# Reshaping a minibinder for a Pedobacter N-acetyltransferase

The target is an N-acetyltransferase from Pedobacter.

Target sequence: MKTFENSKVTKNEKLQRFELAVEEDLAILEYREKGGVYSLVHTEVPVPLRGKGIANFLIEQTLKQLEREGHQIRPLCRAVSAFVERHPEWERLLART

Starting binder: MKLEELVEKYAEKAKKFKGKSKYLYELFEKVLEDARNGKPFPEILEHIDDLFDLISSEDSEYVDEAFEAGYEMFRAFKSYYKRLKNQ

Folding the sequences together gives this model.
């Protein structure tokens, strides 16, 4: 858990996903963006990285970056939806429509 | 519902994951053991977070059932502890 916290989550705009590289493995959070609203549609953590807190870290860092950029979100995958329910401070980013 | 009844309910629901995913079953049991030991909700939530980290990473035939059971358990404990604060 703590060794991957030195790894940076980056936005890959060509592939429309946030990425976290940990050694030789890549965890991703896919999005579709329209008008500053980021629909968060798919979370994928490869087998070697599972159960280490990486999904939660990727989601949290993605939300922090979108907040810094002034963007809103729509949680369309269950991983992000469940995360926001457990950490309701992130409700401030939810798109209001 | 009393805390012991909640723990028994979700211990029973977690049994279906025994033998299917050692880590998933163990995380359910950690949450329930914290509750049995009277841990405060923020400490229980730490293990609930670990559970959802694992479920969110899984791509398996039981992942839908695990999400449902985990969601139900989370909401039940959250509601229970909220009612305790209001007493």

Every structure and binding effect described here is computed rather than measured.

## 1. R75Q

The binder is modified by R75Q, and its predicted affinity falls sharply. R75, on the binder's fourth helix, forms a salt bridge with the target's E85. Glutamine still hydrogen-bonds to that carboxylate, so the missing positive charge is the likely cost. A new salt bridge from binder D59 to target R50 does not make up for it.

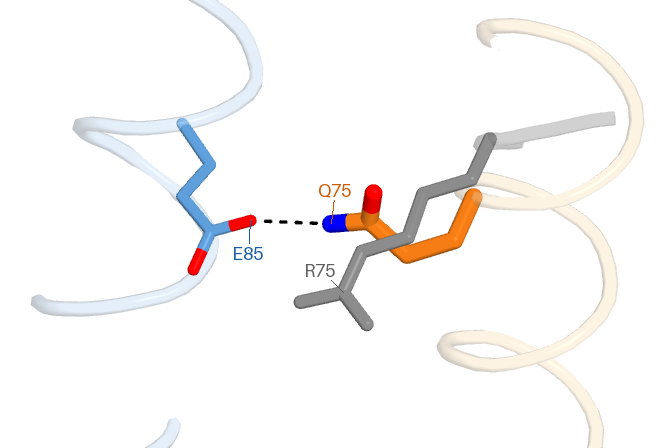
R75Q beside target E85, with the old side chain gray, the new one orange and target residues blue. Dashes in these pictures mark polar contacts in a single prediction; some don't hold up in repeat predictions, and the text doesn't count them.

## 2. F67E

The F67E variant, set against the running best (still the starting binder), is predicted to bind far more weakly. The F67 ring, also on helix 4, lies against the target's R78 and A82. Glutamate pairs with the arginine but loses the alanine, and binder S57 slips off target V45. An exposed ion pair seems a poor trade for nonpolar cover.

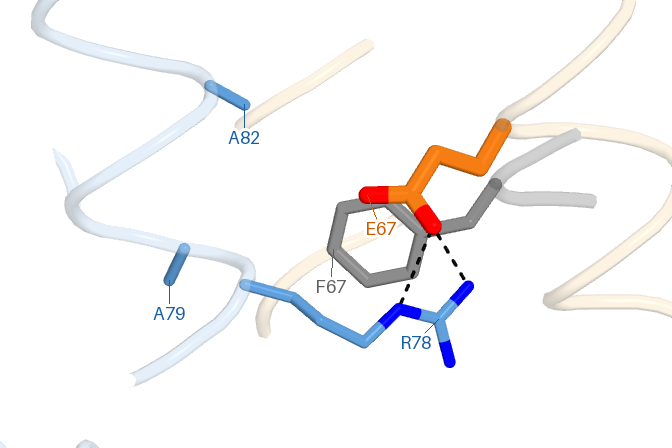
F67E with target R78, A79 and A82.

## 3. E58N

Modelling places E58N above the running best, and the swap carries forward. This binder loop residue only grazes the target, at R50 before and R78 after. Its neighbor S57 gives up side-chain packing against target R50 and gains a hydrogen bond to the backbone of target V45. The benefit may be indirect, through how the loop settles.

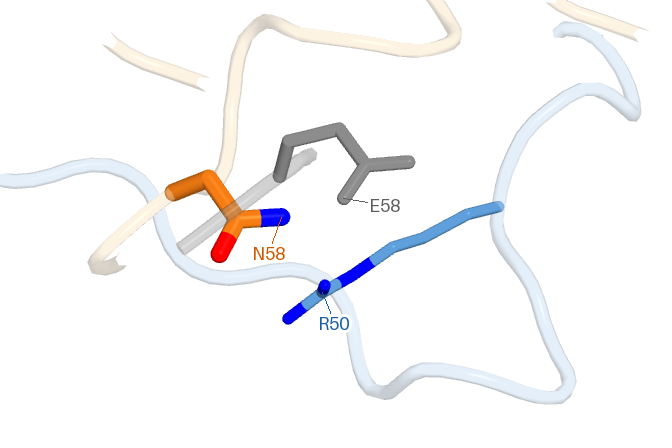
E58N near target R50.

## 4. F52G+D53N+S57E

With F52G+D53N+S57E, predicted affinity drops steeply. All three sit on the binder's third helix. F52 rested on target A82 and R86, D53 hydrogen-bonded to the target backbone from G51 through N56, and S57 to that of V45. The binder now adopts a different pose, with G52 skimming target V41 and L76, N53 skimming target H42, and E57 finding no steady partner. No single swap can be blamed.

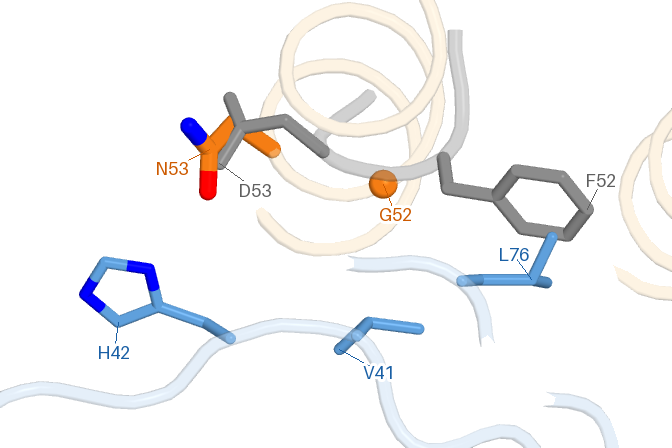
D53N and F52G with target V41, H42 and L76, the old binder laid onto the new pose.

## 5. F74Y

Compared with the running best, F74Y is expected to be a much weaker binder. On helix 4, tyrosine keeps the phenylalanine's contacts with target E85 and R86 and adds a hydrogen bond to the E85 backbone. Elsewhere, binder S56 and S57 gain contacts while L45, D53 and L54 each lose one. Accommodating the hydroxyl may shift the binder, though these exchanges hardly explain so large a drop.

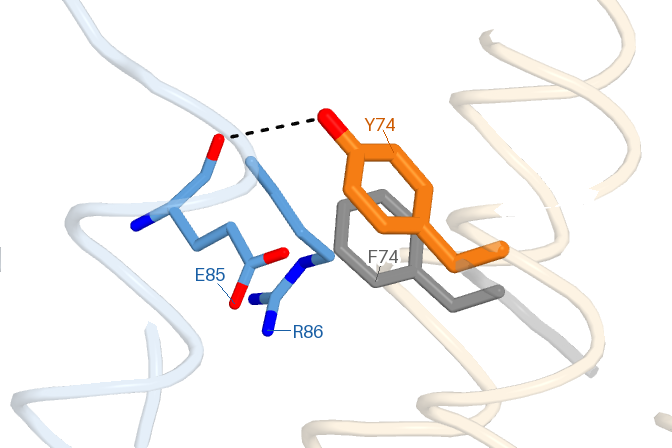
F74Y against target E85 and R86.

## 6. I48R+D49E+D59Q

I48R+D49E+D59Q lands far below the running best in predicted binding, and no reliable complex emerges. Binder I48 and D59 were peripheral, but D49, on helix 3, engaged target N56, R86 and H87. Lengthening that acid could spoil its geometry, and an arginine at 48 could repel target R86, but the effects cannot be separated.

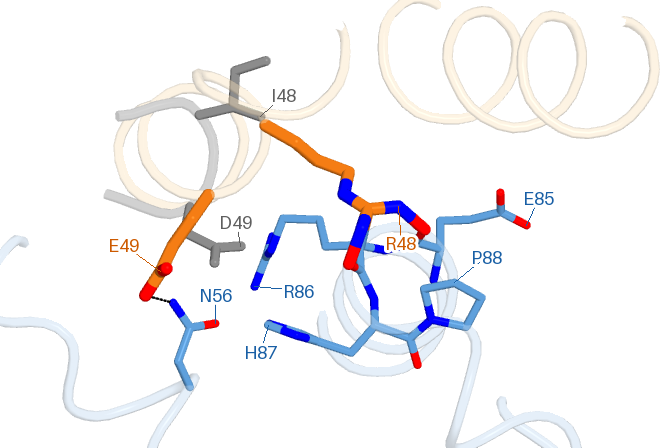
D49E and I48R with target N56, E85, R86, H87 and P88.

## 7. D59S

The swap D59S lowers the binder's predicted affinity. Either side chain at this loop position only brushes target R50, while contacts along the binder's third helix reshuffle, with gains at S56 and S57 and losses at D53, L54 and S57. The aspartate may attract the arginine even without a steady salt bridge.

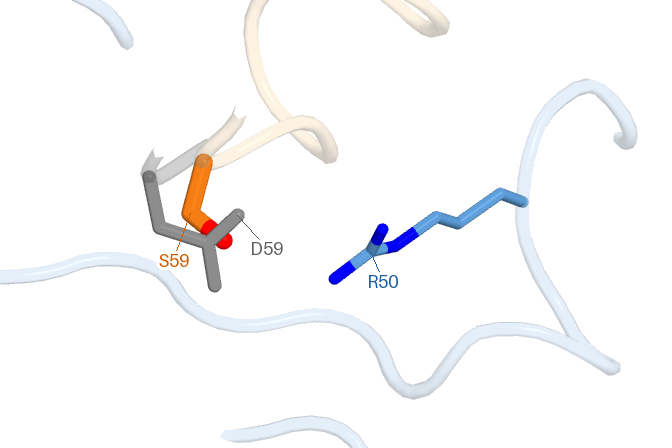
D59S near target R50.

## 8. D53I

Against the running best, D53I is predicted to bind far more weakly, and its placement becomes uncertain. Binder D53 sits where the target's G51–G53 loop runs into the helix beginning at I54. The first turn of a helix exposes backbone NH groups and a partial positive charge, an excellent site for a carboxylate. Isoleucine cannot accept those hydrogen bonds, which probably explains the loss.

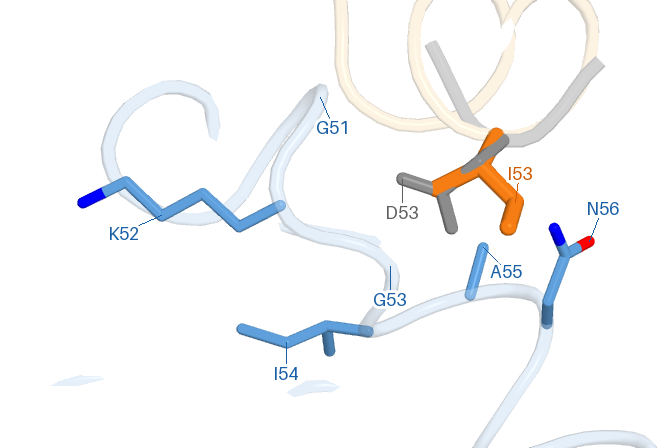
D53I laid onto the earlier design's pose, with target G51 through N56.

## 9. Y71M

Y71M comes out about level with the running best in predicted affinity and is not kept. On helix 4, tyrosine touched target E85 and hydrogen-bonded to it. Methionine loses the bond but lies across both A82 and E85, and binder F67 regains contact with target A82. Nonpolar packing appears able to stand in for the hydroxyl.

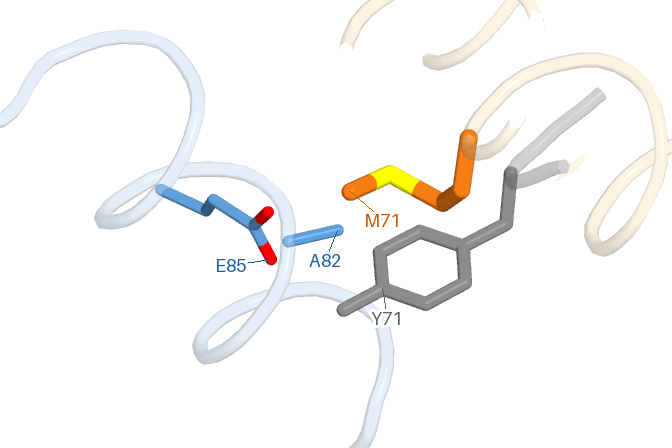
Y71M against target A82 and E85.

## 10. F52Y+L54D+D64Y

Introducing F52Y+L54D+D64Y sends predicted affinity far down and leaves no trustworthy pose. The swaps add a hydroxyl to the ring facing target A82 and R86, put a charge where leucine met target R50 and G51, and remove the salt bridge from binder D64, on helix 4, to target R78. Any of these could contribute.

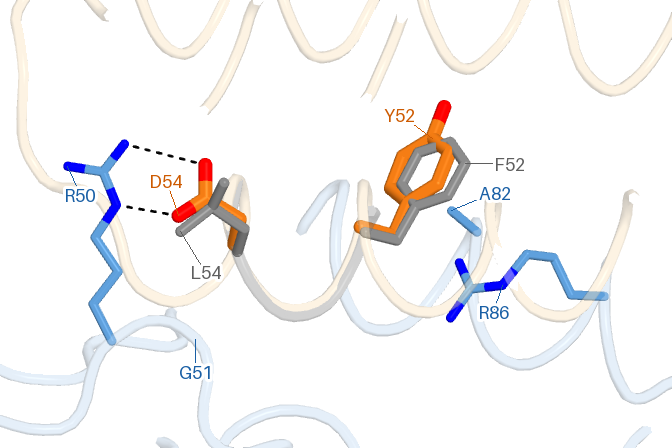
F52Y and L54D with target R50, G51, A82 and R86.

## 11. I55Q+N58E+F67D

The I55Q+N58E+F67D variant is expected to bind much more weakly than the running best, and it cannot be placed with confidence. Binder I55 and N58 only skirted target R78, whereas F67 lay against it. The design undoes the earlier gain at 58 and again puts an acid at 67, both unfavorable when tested singly. The part played by I55Q is unknown.

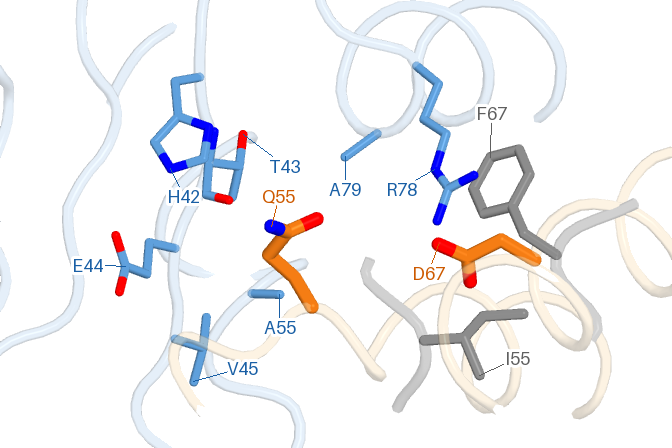
I55Q and F67D laid onto the earlier design's pose, with target H42 through V45, A55, R78 and A79.

## 12. F52M+Y71M+K78R

Predicted binding puts F52M+Y71M+K78R above the running best, and all three swaps carry forward. Binder M52 keeps target R86 but releases A82, while M71 spreads over target A82, E85 and R86. At binder position 78, on helix 4, a lysine that scarcely reached target E85 becomes an arginine that forms a salt bridge with it.

Y71M alone was about neutral, so the gain presumably needs at least one of the other swaps. The new ion pair is an attractive explanation, but it is never tested alone.

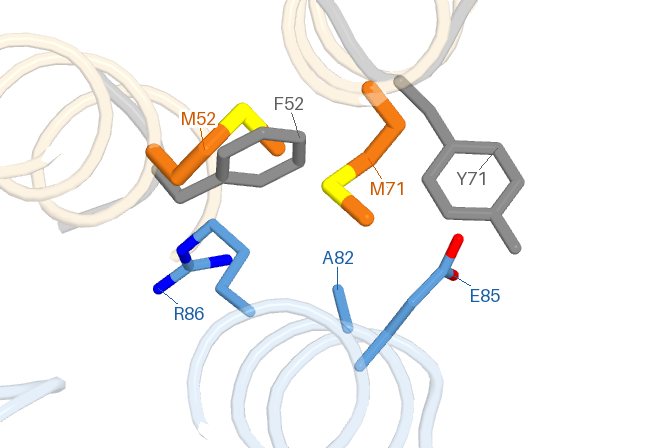
Y71M and F52M with target A82, E85 and R86.

## 13. N58H+D64Q+F67W

When the binder takes N58H+D64Q+F67W, its predicted affinity falls. Position 58 remains marginal, and tryptophan at 67 adds target A79 to the existing R78 and A82 contacts. However, Q64 offers target R78 only a hydrogen bond in place of a salt bridge. Binder D59 also loses the salt bridge it had formed with target R50, and S57 leaves target V45. The lost ion pairs may outweigh the larger ring.

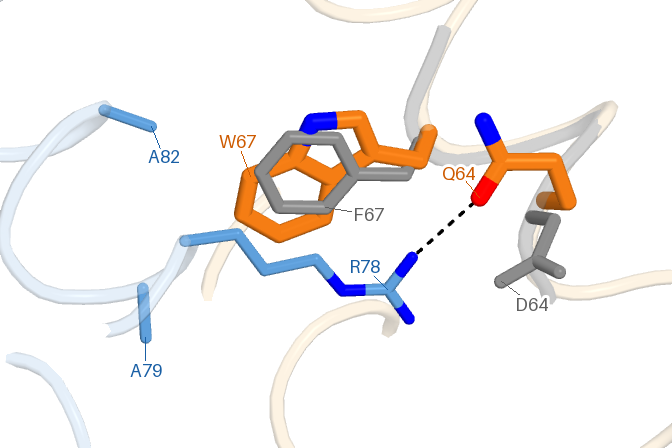
F67W and D64Q with target R78, A79 and A82.

## 14. L54A+F67K+F74A

Beside the running best, L54A+F67K+F74A is a far weaker binder in the prediction, with no dependable docking. It trims the leucine touching target G51, removes the ring covering target E85 and R86, and replaces the other ring with a positive charge next to target R78. Lost packing and repulsion are both plausible causes.

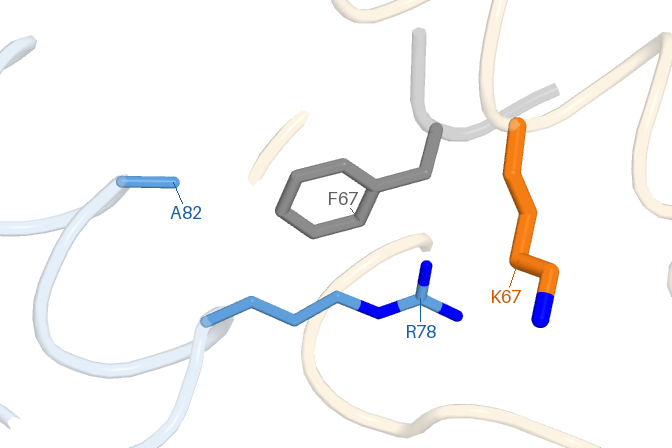
F67K laid onto the earlier design's pose, with target R78 and A82.

## 15. D49Q

The calculations put D49Q far below the running best and find no convincing pose. Binder D49 made a salt bridge with target R86, hydrogen-bonded to and rested against H87, and reached N56 through its own backbone. Glutamine is both neutral and longer. Since glutamate also appeared in a much weaker design, length may matter along with charge.

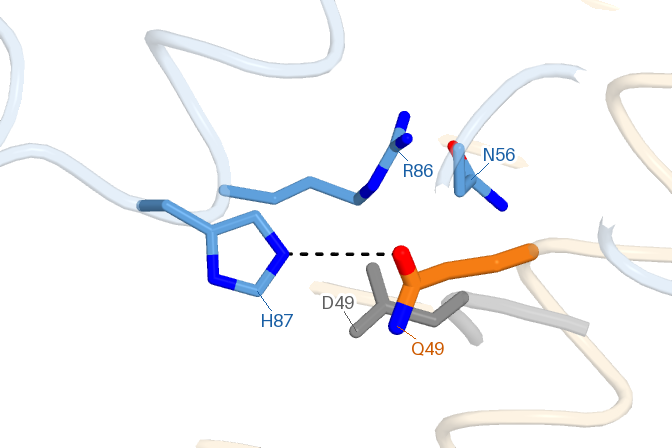
D49Q with target N56, R86 and H87.

## 16. L54Y

With L54Y, predicted affinity rises, and this design becomes the running best. The leucine, on helix 3, lay against target G51, whereas tyrosine makes only glancing contact with it. The contacts do not explain the improvement.

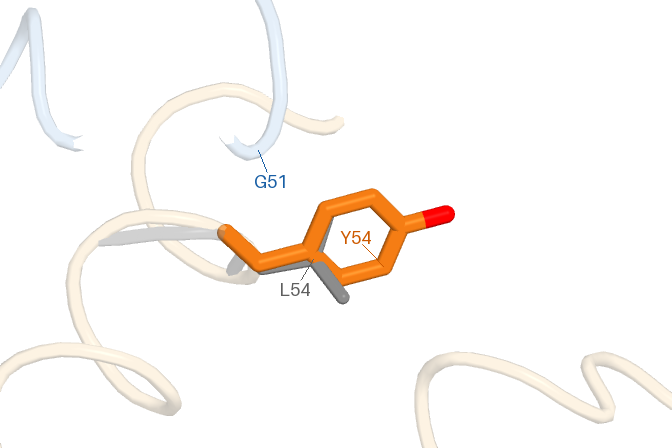
L54Y near target G51.

## The best design and what the target wants

The best design overall carries F52M+L54Y+E58N+Y71M+K78R and is predicted to bind far better than the starting binder, with a confidently modelled interface.

Final binder: MKLEELVEKYAEKAKKFKGKSKYLYELFEKVLEDARNGKPFPEILEHIDDLMDYISSNDSEYVDEAFEAGMEMFRAFRSYYKRLKNQ

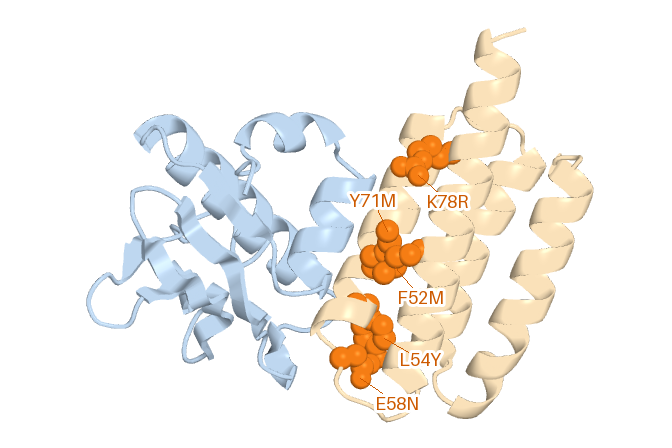
The final complex, with the target pale blue, the binder pale orange and side chains that differ from the start as orange spheres.

The predictions favor two aspartates on the binder's third helix: D53 to cap the target helix beginning at I54, and D49 to engage target R86 and H87. Charge pairing continues with binder D64 opposite target R78, D59 near target R50, and arginines at binder positions 75 and 78 facing target E85. Among these last four, only 59 and 75 were tested singly.

The target's stretch from R78 to R86 favors nonpolar cover, supplied by phenylalanines at binder positions 67 and 74 and, in the best design, methionines at 52 and 71. Binder L45 adds contact with target R86 and H87, and S57 fits against target V45 and R50. At the margins, the predictions prefer asparagine at binder position 58 and tyrosine at 54, for reasons that remain unclear.

They argue against neutralizing the paired charges, replacing D53 with a hydrophobic residue, putting a charge at 67 or adding a hydroxyl at 74. An extra polar contact is no guarantee: both F67E and F74Y make one, and both are predicted to bind far more weakly.